Side-chain swaps in a minibinder against bacterial translation initiation factor IF-3

Target sequence (IF-3): MNERIRVREIRVIDDTGQQLGIMPPPAALAIAKQKGLDLVEISPTAVPPVCRIMDFGKYQYQEQKRTREAKKHQKVILVKEIKFRPKVDEHDYQFKKKHIERFLEEGDKVKATIFFRGREMAHPEIGRRILERLVQDLVEVAVAESMPRMEGNQMHTILSRKPQGGGGKSKAAPAAASATTK

Starting minibinder: QEVRGLIEFFFKDLPEPLREAAIAALPEDERRLVEEARSAGIDSLSPEELRQIDEIIMRYFFRHGRVRRTRSQ

Modelled complex:
């Protein structure tokens, strides 16, 4: 590096977050060296550019560690499958609905599937009614990601946990999900 | 003790379109904190709040900017 002052000056923030003022880069480098730290360019497009004196290696390590810890605590979302027959009785329906509620509470998604056999395939509306009932029965805790779809001898929909909290202004999912089942 | 330099740059010197883009890119919890700090004013923030905002802004530049070490050699 030339000892001559470059054309540009920089704004320097020290390791405690205080501004040291505007100075030529060689002066800022000298300060960083005296402290055993780095001169780190934060915003090169500012006028003057903004730099910070800090232990950049330590910062990088801490950020990598923080990201690793966040991923370690990240929940794995599974898709659980719950199967129904077109002629499911009320007891079996309620039993399976309770399992679906439990899976959703745990943060998992649920694939609710109707399995048709033989003549039952001529009456897809029976299965659709079960899935529509299920979506409506769970409207307070779940949203359907899609309308029921027939694929081969199966009809399914995927349920996910309804978003919690009051930030629903960008997400009117409960009403929309209910509408799509009609 | 007063972690204000980067915060002052971010709110006062960064061009508004870039500031708004940065705030919009933050995770919701961090965005809320930064917007509350902007609304309340930097002078009303406690030392811990200032440190928190500084960390959020520094992390943004680290993730999205060209933060790099200038060689001391």
């Amino acid at each position: 590096m030339n000892e001559r002052i470059r054309v540009r000056e920089i704004r320097v923030i020290d390791d405690t977050g205080q501004q040291l003022g505007i100075m030529p880069p060689p002066a800022a480098l000298a300060i960083a060296k005296q402290k055993g730290l780095d001169l780190v360019e934060i915003s090169p497009t500012a006028v003057p550019p903004v730099c910070r004196i800090m232990d950049f290696g330590k910062y990088q390590y801490q950020e990598q560690k923080r990201t690793r810890e966040a991923k370690k605590h990240q929940k794995v979302i599974l898709v659980k499958e719950i199967k129904f027959r077109p002629k499911v009785d009320e007891h079996d329906y309620q039993f399976k609905k309770k399992h679906i509620e439990r899976f959703l509470e745990e943060g998992d998604k649920v694939k609710a599937t109707i399995f048709f056999r033989g003549r039952e395939m001529a009456h897809p509306e029976i299965g659709r009614r079960i899935l529509e009932r299920l979506v409506q029965d769970l409207v307070e805790v779940a949203v359907a990601e899609s309308m029921p779809r027939m694929e081969g001898n199966q009809m399914h929909t995927i349920l996910s946990r309804k978003p919690q909290g009051g930030g629903g202004k960008s997400k009117a999912a409960p009403a929309a999900a209910s509408a799509t089942t009609k | 003790q007063e972690v204000r330099g980067l915060i002052e740059f971010f709110f006062k010197d960064l061009p508004e379109p870039l500031r708004e883009a940065a705030i919009a890119a933050l995770p919701e919890d961090e965005r809320r904190l930064v917007e509350e700090a902007r609304s309340a004013g930097i002078d009303s923030l406690s030392p811990e709040e200032l440190r928190q905002i500084d960390e959020i802004i520094m992390r943004y530049f680290f993730r999205h900017g060209r933060v790099r070490r200038t060689r001391s050699q």

All structures and binding outcomes described here are computational predictions, and none comes from an experiment.

The first variant combined Q1Y, R4E and R68F, and was predicted to weaken binding greatly. In the starting design, binder Q1 only grazed target T16, while binder R4 and R68 made backbone-to-backbone hydrogen bonds with target G17 and E41, respectively. The variant could not be placed reliably on the target. Backbone bonds need no particular side chain, so the old contacts did not explain the loss, although removing both arginines and adding a glutamate changed the charge considerably.

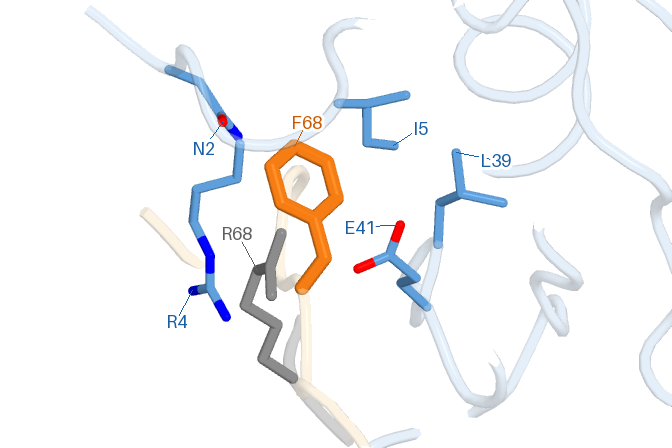
The binder's R68F swap near target L39 and E41, with the old side chain in gray, the new one in orange and target residues in blue. The close-ups each come from a single predicted structure, whose polar contacts are dashed; the text goes by what most predictions agree on, which may be fewer bonds.

R4S with E8H was expected to reduce affinity. Binder R4 had bonded to the backbone of target G17, and binder E8, in the first helix, had only brushed target Q19. With no dependable model of the new complex, neither swap could be singled out.

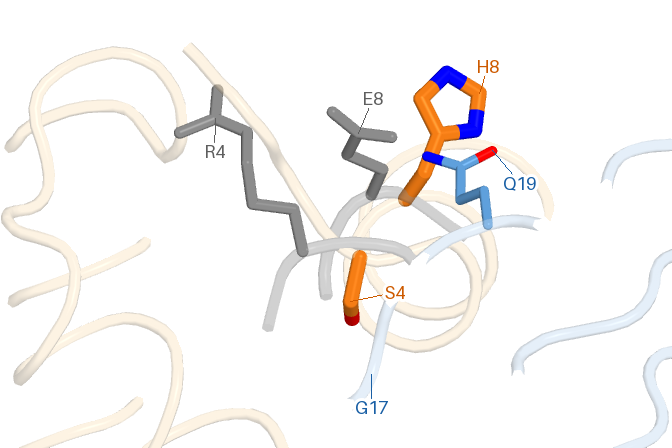
The R4S and E8H swaps beside target G17 and Q19.

E2H, R68W and T70K together were predicted to be damaging. Binder E2 had lain loosely against target T16, G17 and Q18, whereas binder R68 and T70 had paired through their backbones with the target strand carrying E41 and L39. The new side chains may have disturbed that pairing, but the variant's position was too uncertain to tell.

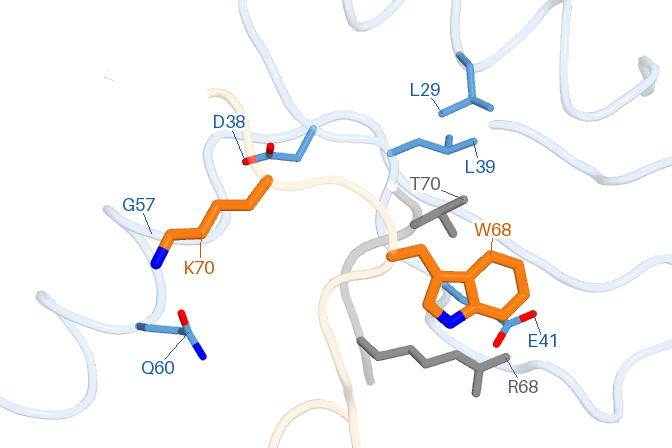
R68W and T70K near target D38, L39 and E41, with the variant overlaid on the earlier design's pose.

The combination of E2L, D54E and M58L was predicted to weaken binding severely. Besides the peripheral E2, it altered the contact face of the binder's fourth helix, where D54 had formed a salt bridge with target R52 and M58 had rested against target I42, M54 and Y59. No trustworthy binding mode emerged. Both helix swaps look conservative, but glutamate holds its charge farther out than aspartate, and leucine is shorter and more branched than methionine, so either could have spoiled a close fit.

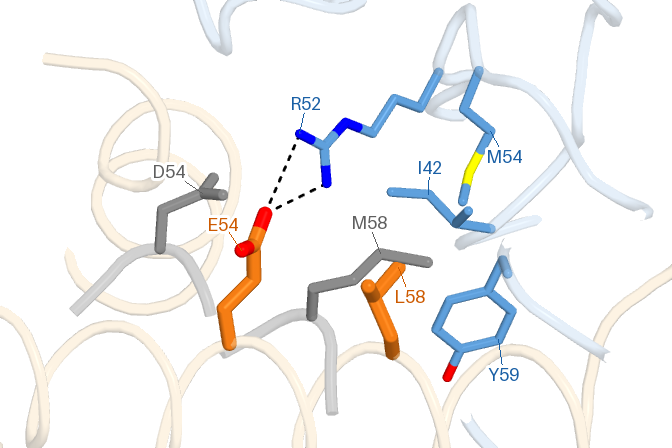
M58L and D54E with target I42, R52, M54 and Y59.

Pairing F62I with R69G was expected to reduce affinity sharply. The ring of binder F62 had covered target F56, Y59, Q60 and E63, and binder R69 had lain against F56 while forming a salt bridge with target D38. Isoleucine lacks a flat aromatic face and glycine has no side chain, so the pair plausibly stripped much of the packing around target F56. The variant gave no reliable complex in which to check this, and the starting sequence remained the working design.

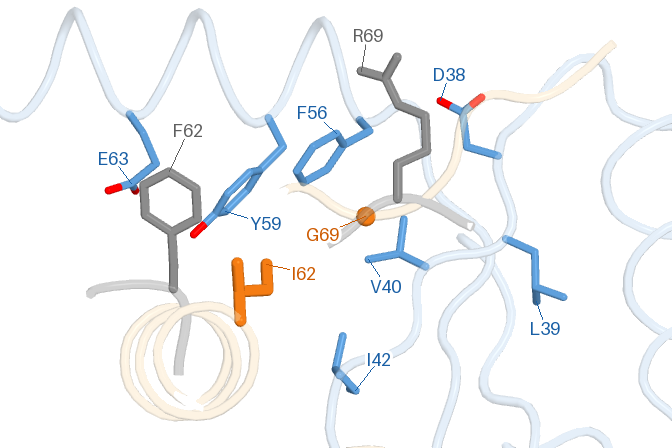
R69G and F62I near target D38, F56, Y59 and E63.

F9W, on its own, was predicted to strengthen binding. In the binder's first helix, F9 had sat against target S43, A46 and V50. Tryptophan kept those neighbors and also reached target R11. The larger indole probably covered this patch more fully, and its electron-rich face is a good partner for arginine. This variant became the working design.

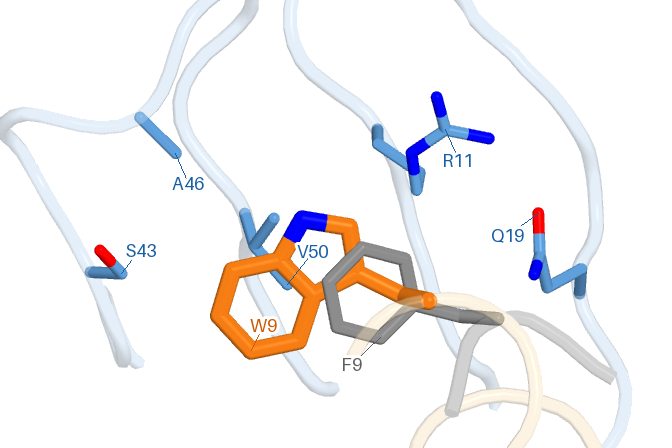
F9W with target R11, S43, A46 and V50.

V3P and T70F, added to that design, were predicted to be advantageous. Binder position 3 stayed in only glancing contact around target T16 and G17. At binder position 70, phenylalanine gave up the threonine's side-chain hydrogen bond to the backbone of target L39, but kept the backbone pairing and settled against target P25, L29, L39 and E41. Covering that largely nonpolar patch is an attractive explanation, though the proline may also have contributed. Both swaps were carried forward.

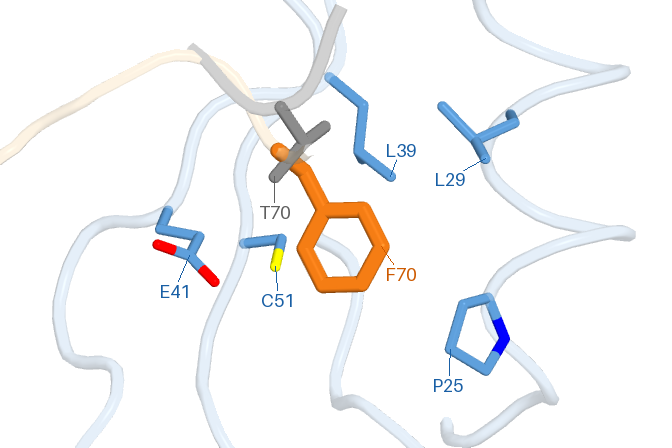
T70F with target P25, L29, L39 and E41.

A variant carrying E2G, L45V and F62Y was expected to enhance affinity. Binder E2, which by now made a backbone hydrogen bond to target Q18, had no lasting contact as glycine, and binder position 45 had none before or after. Binder Y62 lay on target F56, Y59, Q60 and E63 just as phenylalanine had. A hydroxyl could suit the polar Q60 and E63, but the contacts did not reveal the source of the gain. All three swaps entered the working design.

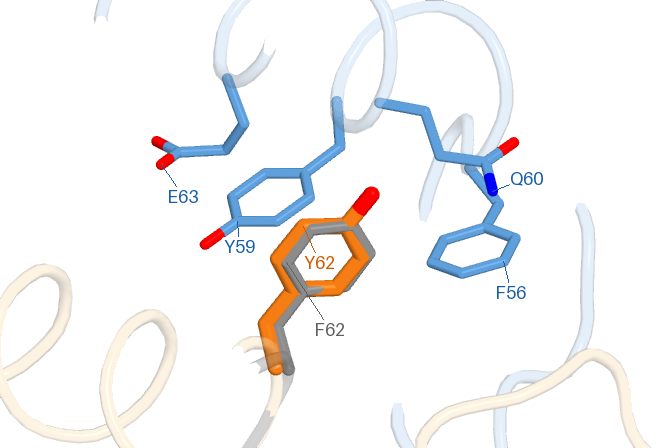
F62Y with target F56, Y59, Q60 and E63.

L6A was predicted to be highly damaging. Binder L6 had packed against target I13. Alanine lost that contact and instead met target G17, where it made a backbone hydrogen bond, while binder P3, R4 and G5 lost their hold on that glycine. Farther along, binder W9, D13 and L14 picked up target I42, V47 and A46, respectively. This looked like a slip of the whole first helix, suggesting that the leucine had helped keep it in register.

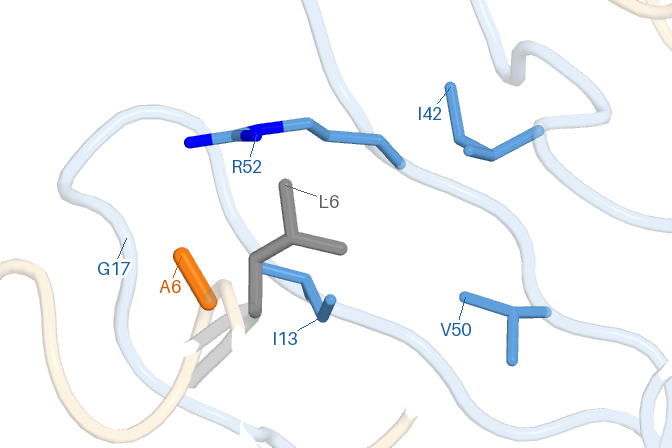
L6A with target I13, G17, I42 and V50.

With D54L and V67A, binding was predicted to weaken greatly. Binder D54 had paired with target R52, and binder V67, just beyond the fourth helix, had nestled against target I42 and F56. Leucine cannot make the salt bridge and alanine offers less nonpolar surface, so either swap could have been costly. The model did not settle on a credible complex.

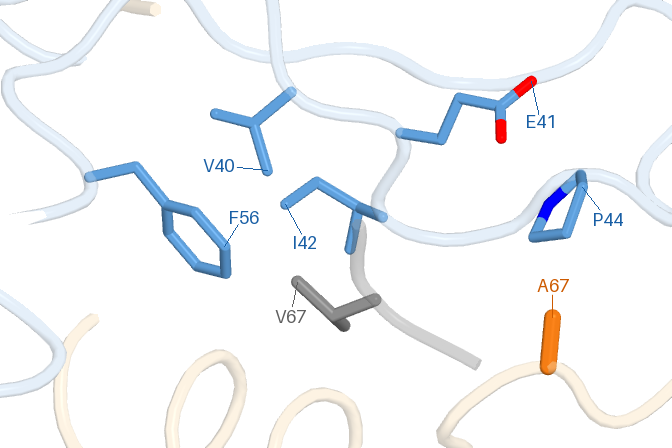
V67A near target I42 and F56, with the variant superimposed on the earlier design's pose.

W9D, D13W and R59Q together were expected to reduce affinity substantially. In the working design, binder W9 lay on target R11, S43 and V50, and binder D13 formed a salt bridge with R11. In the variant, D9 took over the bridge but lost S43, while W13 packed against R11. Binder Q59 exchanged the arginine's salt bridge with target E63 for a hydrogen bond and left target R66, which then paired with binder E55. The binder's tail shifted too, with R69 losing its packing on target D38, and F70 trading target L29 and E41 for C51. Keeping an acid and an indole near R11 was apparently not enough, although the swaps' effects could not be separated.

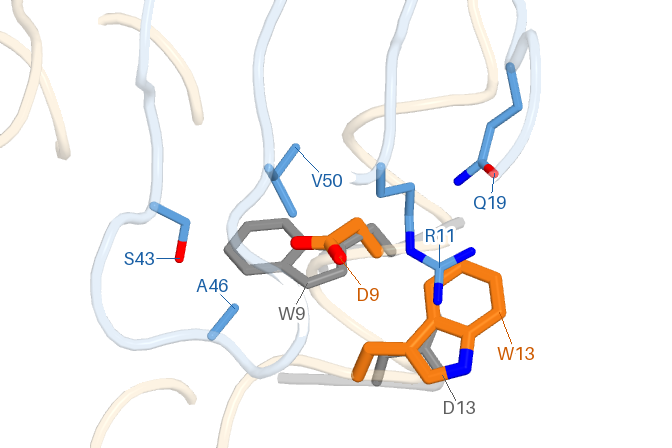
W9D and D13W with target R11, S43 and V50.

The single swap P3A was predicted to weaken binding. Binder P3 had come to rest against target G17 in the working design, whereas alanine only skimmed T16 and G17. New backbone hydrogen bonds from binder G2 to target G17 and Q18 did not make up the difference. Proline probably helped through both its ring contact and its stiffening of the loop before the first helix.

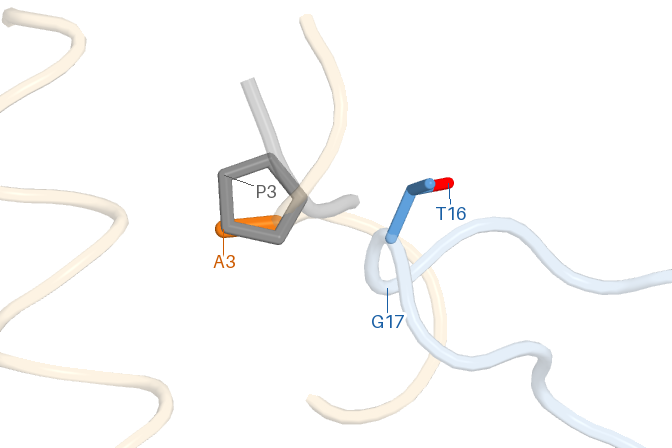
P3A beside target T16 and G17.

F61I was predicted to be tolerated, with essentially no change in binding. Both side chains, on the binder's fourth helix, leaned on target I42, suggesting that a sizable hydrophobic group sufficed there without being aromatic. The working design kept F61.

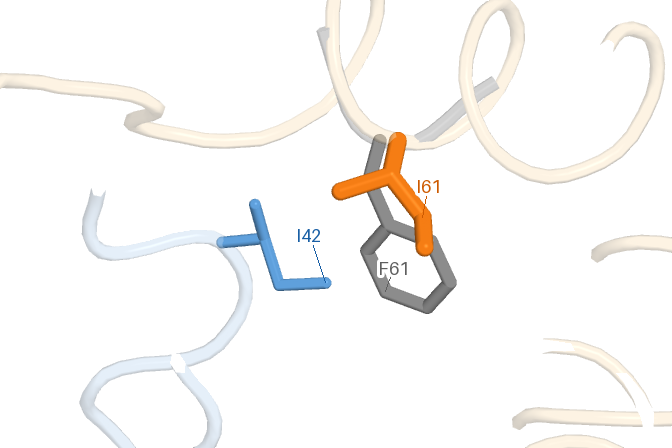
F61I beside target I42.

L6F with R66Q was expected to reduce affinity. Binder F6 kept the contact with target I13 and extended to I42. Binder R66 had hovered near target E41, P44 and T45, and the glutamine packed against P44. The added contacts thus did not explain the result. Taken with L6A, it hinted that leucine was about the size this site accommodates, although losing the arginine could equally have been responsible.

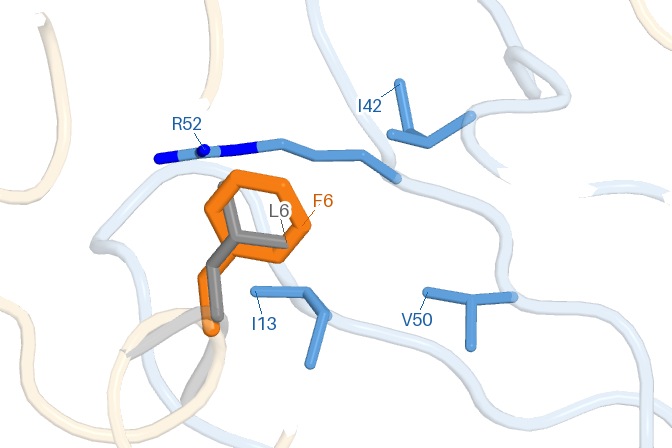
L6F with target I13, I42 and V50.

R4Y and S72H were predicted to be strongly damaging. Binder position 4 lost its backbone hydrogen bond with target G17 and was left just grazing it, while binder position 72 remained marginal to target L29. Binder R68 also ended up near the like charge of the target's own R4. The loosened grip on G17 was a plausible cause. Every replacement of binder R4 had fared worse in the predictions, though always alongside other swaps.

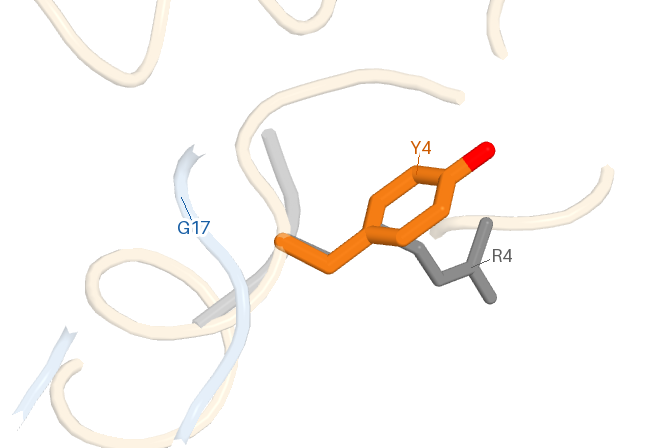
R4Y beside target G17.

The best design overall carried E2G, V3P, F9W, L45V, F62Y and T70F. It was predicted to bind far more strongly than the starting design, with a confidently modelled interface.

Final minibinder: QGPRGLIEWFFKDLPEPLREAAIAALPEDERRLVEEARSAGIDSVSPEELRQIDEIIMRYFYRHGRVRRFRSQ

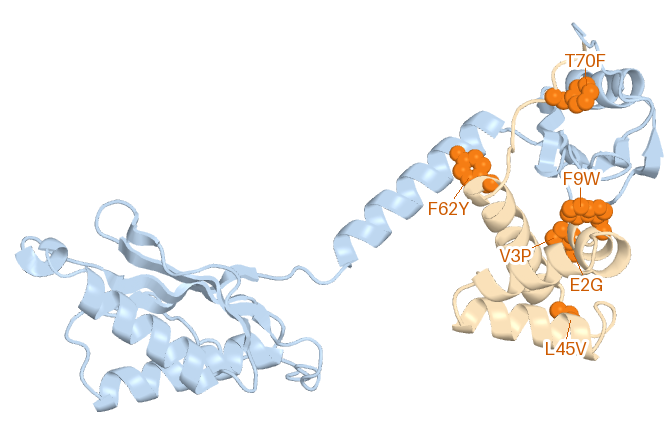
The whole final complex, with the target in pale blue, the binder in pale orange and side chains that differ from the start as orange spheres.

Against this target, the predictions favor a binder that holds the G17 loop at one end and the L39 to E41 strand at the other, with close nonpolar packing between. The clearest evidence came from single swaps at the binder's N-terminal end, which favored proline over alanine at position 3 against target G17, leucine over alanine at 6 against target I13, and tryptophan over phenylalanine at 9 against target R11, S43 and V50. Binder position 61, on target I42, accepted either phenylalanine or isoleucine.

The remaining preferences rest on contacts and combined swaps. They favor an aromatic ring at binder position 62 over target F56 and Y59, another at 70 over target P25, L29 and L39, and nonpolar M58 and V67 against target I42. Around that packing, the favored design paired binder D13 and D54 with target R11 and R52, binder R59 and R63 with target E63, and binder R68 and R69 with target E41 and D38. The predictions argue against shrinking the nonpolar anchors, removing or relocating those charges, and loosening the backbone bonds that binder R4 and G5 make with target G17.